Editing a nanobody against DNA-directed RNA polymerase subunit G

The target is DNA-directed RNA polymerase subunit G from Candidatus Helarchaeota archaeon.

Target sequence: MLELTGTIDKIEKSNISNVDLISMTTKDNQSKLTLELVKDINPFKEAAPIKIIFDTNPAKGDTQKLILNGYIYSIDKSDDLNKILISIGGLQLKIETPNEYDDFKTKKDLNIQFF

Starting nanobody, numbered sequentially rather than by an antibody scheme: QVQLQESGGGLVQAGGSLRLSCAASGNTFNIGITGWYRQAPGKERELVASIFSDGSTRYADSVKGRFTISRDNAKNTVYLQMNSLKPEDTAVYYCAALVYDRSDDNPNVPVLQLYWGQGTQVTVSS

All structures and binding outcomes here are computed predictions, not measurements.

What happens when the starting nanobody, the first template, changes isoleucine 33 to leucine, asparagine 106 to tyrosine and proline 110 to leucine?

Prediction: Predicted binding is far weaker. In the template, Ile33 of the CDR1 loop rests on target Leu91. In CDR3, Asn106 hydrogen-bonds to target Gln64, while Pro110 touches target Leu66 and pairs its backbone with target Ile67. The mutant cannot be placed reliably, so the harmful edit is unknown.

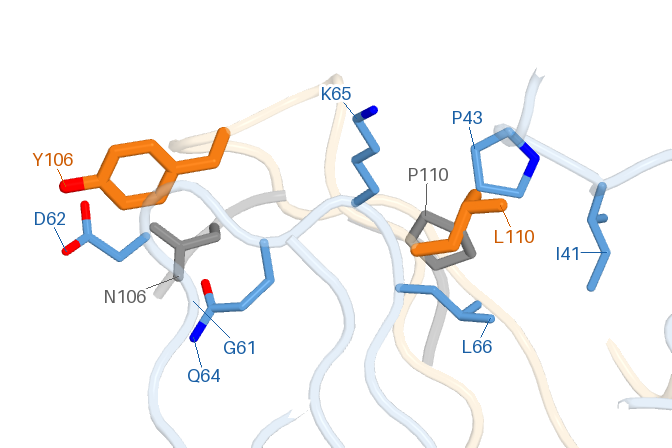
Proline 110 to leucine and asparagine 106 to tyrosine near target Gln64 and Leu66, with old side chains gray, new ones orange and target residues blue. Here and below, any dashes link polar atoms that lie close in one sampled model; a bond that most other predictions lack is treated as absent in the text.

What does changing the binder's valine 111 to isoleucine do?

Prediction: It weakens predicted binding, and the template stays. Val111 in CDR3 lies against target Ile67. Isoleucine adds just one carbon and is still nonpolar, yet the mutant has no dependable pose. The contacts do not explain why.

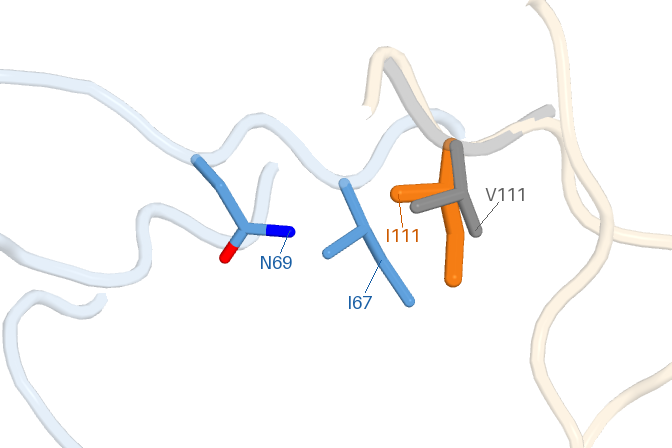
Valine 111 to isoleucine, beside target Ile67 and Asn69.

How does the binder fare with arginine 58 to phenylalanine, proline 110 to tyrosine and valine 111 to tyrosine?

Prediction: Binding is predicted to be much weaker. Arg58 in CDR2 forms a salt bridge with target Glu36 and a hydrogen bond to the backbone of target Gly90, neither of which a phenylalanine side chain can make. The tyrosines might also crowd target Leu66 and Ile67, but the pose is uncertain and the effects cannot be separated.

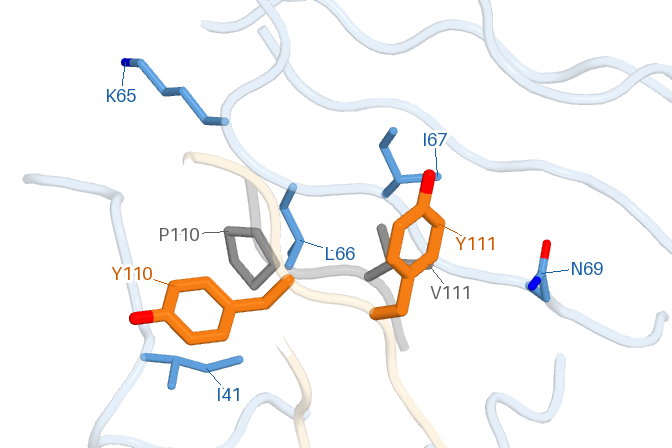
Proline 110 to tyrosine and valine 111 to tyrosine, near target Leu66, Ile67 and Asn69.

What follows from three CDR3 edits: tyrosine 100 to arginine, serine 103 to aspartate and valine 109 to glycine?

Prediction: This mutant's predicted binding is far weaker. In the template, Tyr100 leans on target Val38, Ser103 grazes target Ile67, and Val109 sits against target Gln64, Leu66 and Ile67. No trustworthy pose emerges. Placing charges near nonpolar residues could be costly, as could loosening the loop with glycine.

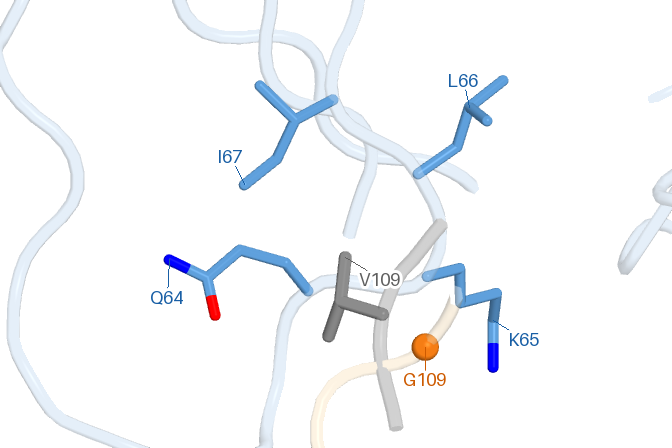
Valine 109 to glycine, with the mutant overlaid on the template's pose near target Gln64, Leu66 and Ile67.

What if the binder changes serine 56 to aspartate, tyrosine 100 to phenylalanine and serine 103 to glycine?

Prediction: Weaker binding is expected. Ser56 in CDR2 only brushes target Ile16 and Ser17, and binder Ser103 is similarly peripheral. Phenylalanine retains the ring that meets target Val38 in the template. With the mutant's placement unresolved, these contacts offer no clear cause.

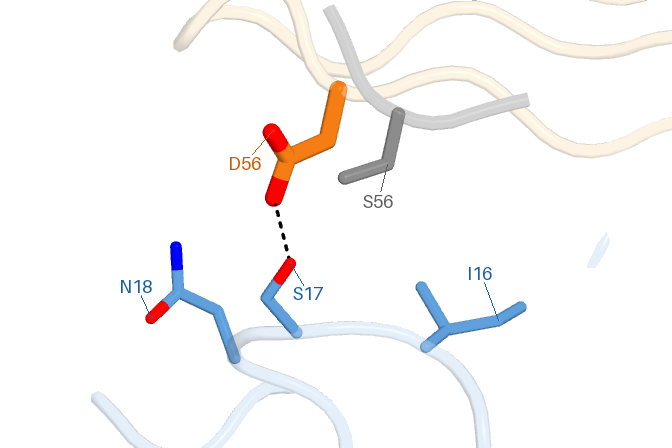
Serine 56 to aspartate, near target Ile16, Ser17 and Asn18.

How does the binder respond to valine 109 to leucine alone?

Prediction: Its predicted binding becomes much weaker. Val109 fits against target Gln64, Leu66 and Ile67, just before the stretch of CDR3 that pairs with the target's backbone. Leucine reaches farther and may push that stretch out of line, though there is no reliable pose to confirm this.

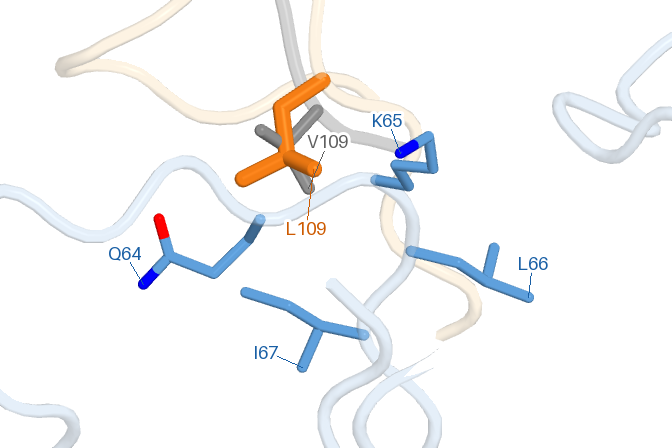
Valine 109 to leucine, beside target Gln64, Leu66 and Ile67.

What is the effect of glycine 32 to tyrosine in the binder's CDR1?

Prediction: Predicted binding is stronger, and this mutant becomes the template. Gly32 has no lasting contact with the target, whereas Tyr32 lies against target Val38, plausibly covering nonpolar surface with its ring.

Other contacts shift too. Binder Ser53 gains a hydrogen bond to target Asn18, and binder Asp54 gains one to the backbone of target Ser17. In the nanobody framework, Tyr37 loses its bonds to target Ser87 and Gly90, and Arg45 leaves target Tyr71.

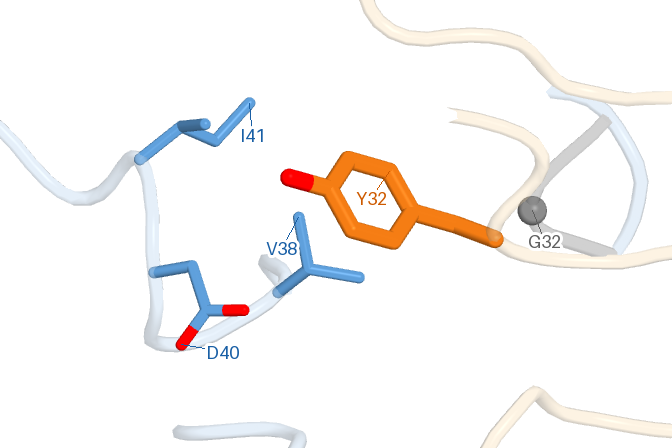
Glycine 32 to tyrosine, near target Val38, Asp40 and Ile41.

On this template, what comes of serine 103 to aspartate with proline 110 to valine?

Prediction: The pair gives weaker predicted binding and is dropped. Asp103 gives up serine's faint contact with target Ile67. Val110 keeps proline's contacts, adding target Ile41 and a backbone hydrogen bond with target Lys65. However, binder Leu98 loses target Ile88, and binder Val109 loses target Leu66. Those losses, or the loss of proline's rigidity, may outweigh the local gains.

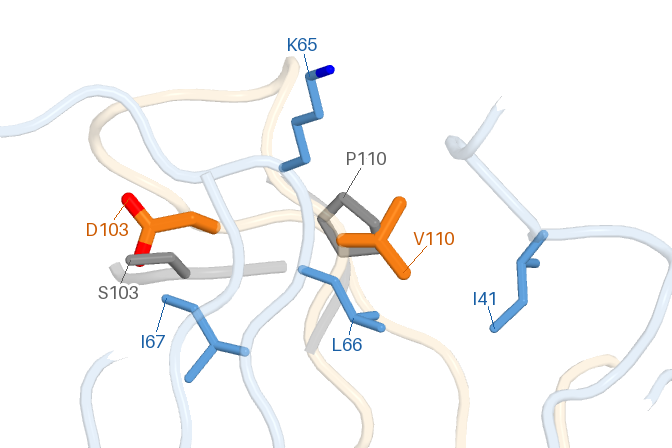
Proline 110 to valine and serine 103 to aspartate, with target Ile41, Lys65, Leu66 and Ile67.

What about changing the binder's tyrosine 100 to leucine and valine 109 to alanine?

Prediction: Binding is predicted to be stronger, so both edits join the template. Tyr100 by now rests on target Ile41, and Leu100 keeps that nonpolar contact. Ala109 still touches target Gln64 and Ile67 but releases Leu66, and binder Asn106 loses a bond to the backbone of target Gly61. Smaller side chains may let the loop settle more easily, though neither edit can be credited alone.

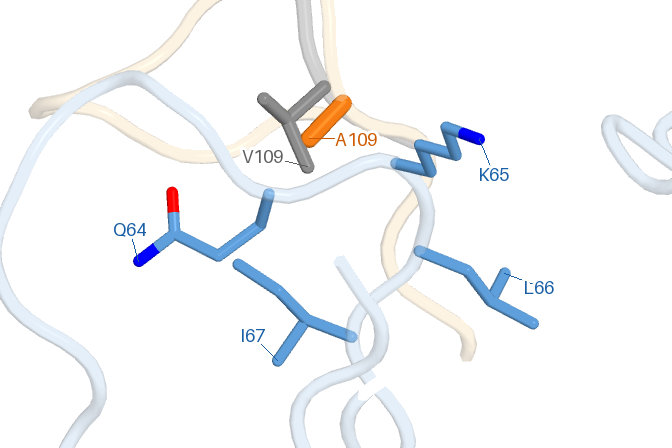
Valine 109 to alanine, beside target Gln64, Leu66 and Ile67.

How does a mutant with isoleucine 33 to glutamate, phenylalanine 52 to leucine and valine 111 to isoleucine compare?

Prediction: It is far weaker in predicted binding. Glu33 trades contact with target Leu91 for a hydrogen bond to the backbone of target Gly90. In CDR2, Phe52 touches target Ile16 and Val19, but Leu52 reaches only Ile16. Ile111 stays on target Ile67, while binder Leu98 loses target Gly89 and Leu91. Thinner nonpolar packing may be responsible, despite new hydrogen bonds from binder Tyr37.

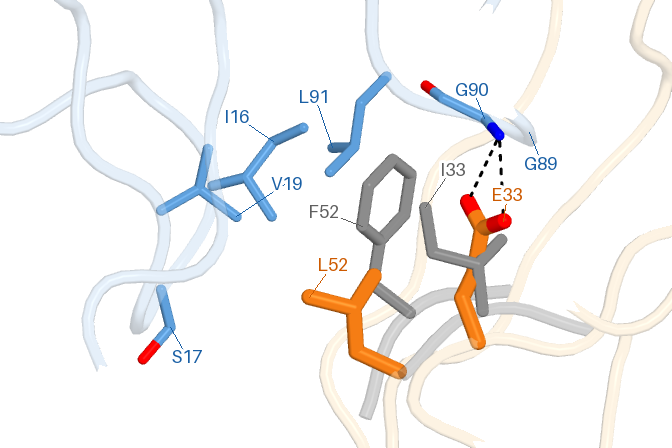
Isoleucine 33 to glutamate and phenylalanine 52 to leucine, near target Ile16, Val19, Gly90 and Leu91.

What happens when the binder changes valine 111 to tryptophan?

Prediction: Predicted binding is about the same, and the template keeps valine. Trp111 still meets target Ile67 and adds a hydrogen bond to target Asn69, but binder Gln113 loses its own bond to that residue. The exchange may simply cancel out. Since so large a ring fits here, bulk alone seems a poor explanation for isoleucine's effect on the starting design.

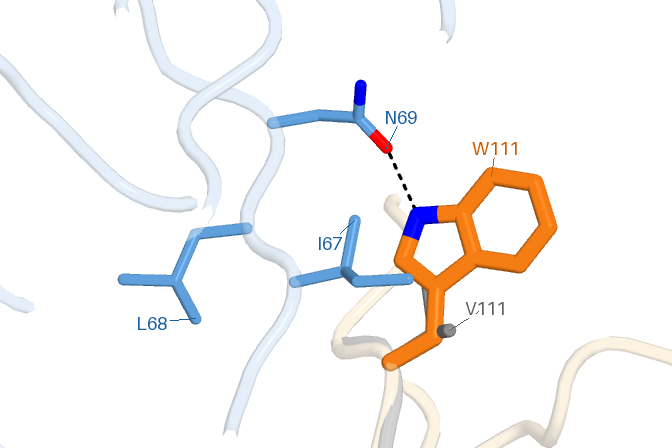
Valine 111 to tryptophan, beside target Ile67, Leu68 and Asn69.

What does the binder edit phenylalanine 52 to leucine do by itself?

Prediction: It makes predicted binding much weaker. Phe52 covers target Ile16 and Val19, whereas Leu52 holds no consistent contact. Its neighbours Ser53 and Asp54 lose hydrogen bonds to target Asn18 and the backbone of target Ser17, respectively, and binder Ile33 leaves target Gly90. The broad aromatic ring appears to seat CDR2 in a way that leucine cannot.

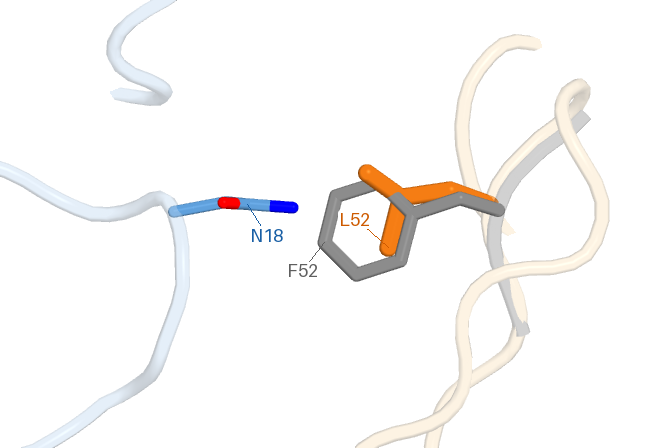
Phenylalanine 52 to leucine near target Asn18, with the template overlaid on the mutant's pose.

What results from leucine 112 to tryptophan and leucine 114 to isoleucine in CDR3?

Prediction: Far weaker binding is predicted. Binder Leu112 nestles against target Ile41 and Leu68 while pairing its backbone with target Ile67, and binder Leu114 rests on target Gly89. Tryptophan may be too large for that space, but the mutant has no convincing pose, and the isoleucine could contribute too.

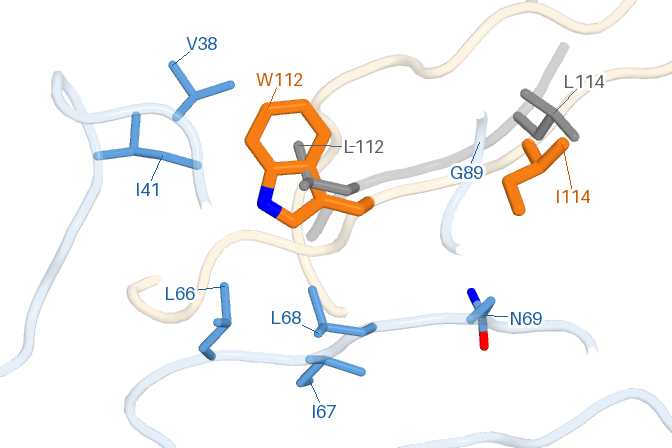
Leucine 112 to tryptophan and leucine 114 to isoleucine, near target Ile41, Leu68 and Gly89.

How do phenylalanine 52 to leucine, arginine 102 to aspartate and valine 111 to isoleucine affect the binder?

Prediction: Together they leave predicted binding much weaker. Binder Arg102 has no stable target contact to lose, and binder Val111 touches target Ile67. The new contacts cannot be read reliably, but removing the Phe52 ring from target Ile16 and Val19 is very damaging alone and may suffice here.

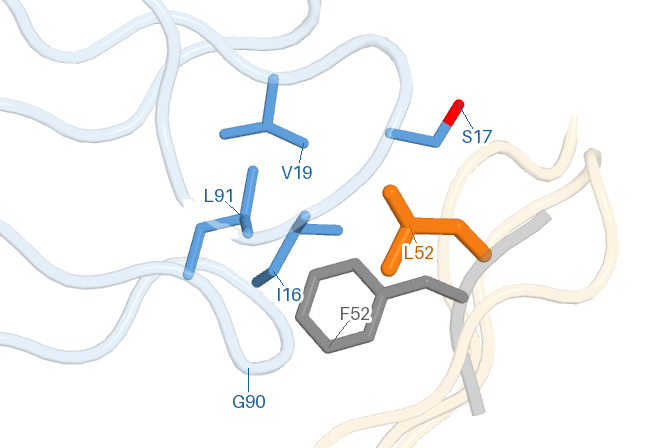
Phenylalanine 52 to leucine, with target Ile16, Val19, Gly90 and Leu91.

What if the binder changes isoleucine 33 to glutamate, serine 53 to asparagine and aspartate 54 to tyrosine?

Prediction: Stronger binding is predicted, and all three edits enter the template. Glu33 again leaves target Leu91 and hydrogen-bonds to the backbone of target Gly90. Asn53 loses serine's bond to target Asn18, while Tyr54 exchanges aspartate's bonds to target Ser17 for packing against Asn18.

Binder Phe52 leaves target Val19 and gains Gly90 and Leu91, and binder Arg58 reaches target Ile16. This packing may repay the lost hydrogen bonds, although no single edit is isolated.

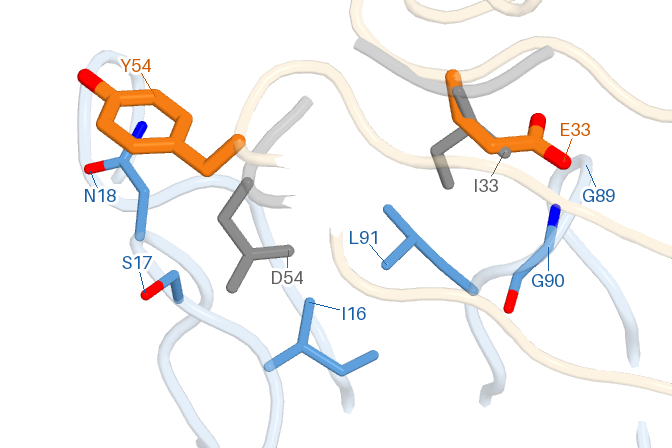
Aspartate 54 to tyrosine and isoleucine 33 to glutamate, near target Ser17, Asn18, Gly90 and Leu91.

What comes of leucine 98 to histidine, asparagine 106 to tyrosine and leucine 112 to histidine in CDR3?

Prediction: Predicted binding is weaker, so the template stands. His98 touches target Gly89 instead of Ile88 and Leu91. Tyr106 loses asparagine's hydrogen bonds to target Asp62 and Gln64 and bonds to the backbone of target Ala59. His112 keeps backbone bonding and gains target Ile88 but loses Ile41, while binder Gln113 leaves target Asn69. Polar histidines may suit these nonpolar surfaces less well than leucines do.

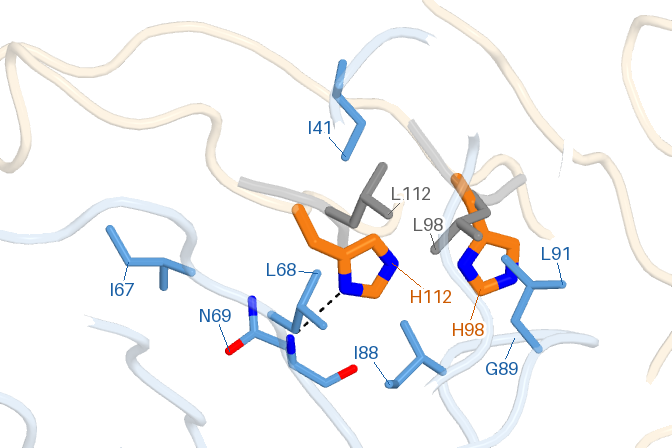
Leucine 112 to histidine and leucine 98 to histidine, near target Ile41, Leu68, Ile88 and Leu91.

The best design overall carries Tyr32, Glu33, Asn53, Tyr54, Leu100 and Ala109. Its predicted binding is far stronger than the starting nanobody's, and its interface is modelled with confidence.

Final sequence: QVQLQESGGGLVQAGGSLRLSCAASGNTFNIYETGWYRQAPGKERELVASIFNYGSTRYADSVKGRFTISRDNAKNTVYLQMNSLKPEDTAVYYCAALVLDRSDDNPNAPVLQLYWGQGTQVTVSS

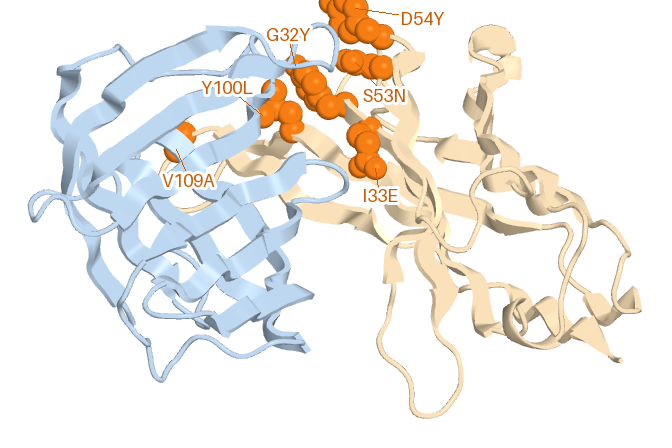
The final complex, with the target pale blue, the binder pale orange and side chains that differ from the start as orange spheres.

Against this target, the predictions favor a CDR3 whose Pro110 and Leu112 pair their backbones with the target strand at Ile67 and Asn69. Binder leucines 98, 100 and 112 cover nonpolar target Ile41, Leu68, Ile88 and Leu91, while the amides of binder Asn106 and Gln113 supply hydrogen bonds. Binder position 109 appears to need a small side chain such as alanine, and position 111 accepts valine or tryptophan.

In the binder's other loops, the clearest preferences are aromatic: tyrosine at 32 against target Val38, and phenylalanine at 52 against target Ile16. Binder Glu33, Asn53 and Tyr54 are favored as a group, and binder Arg58 retains its salt bridge to target Glu36. The predictions argue most directly against leucine at binder positions 52 or 109 and isoleucine at 111. On the less certain evidence of combined edits, they also discourage replacing the binder's Arg58, Leu98, Asn106, Pro110 or Leu112.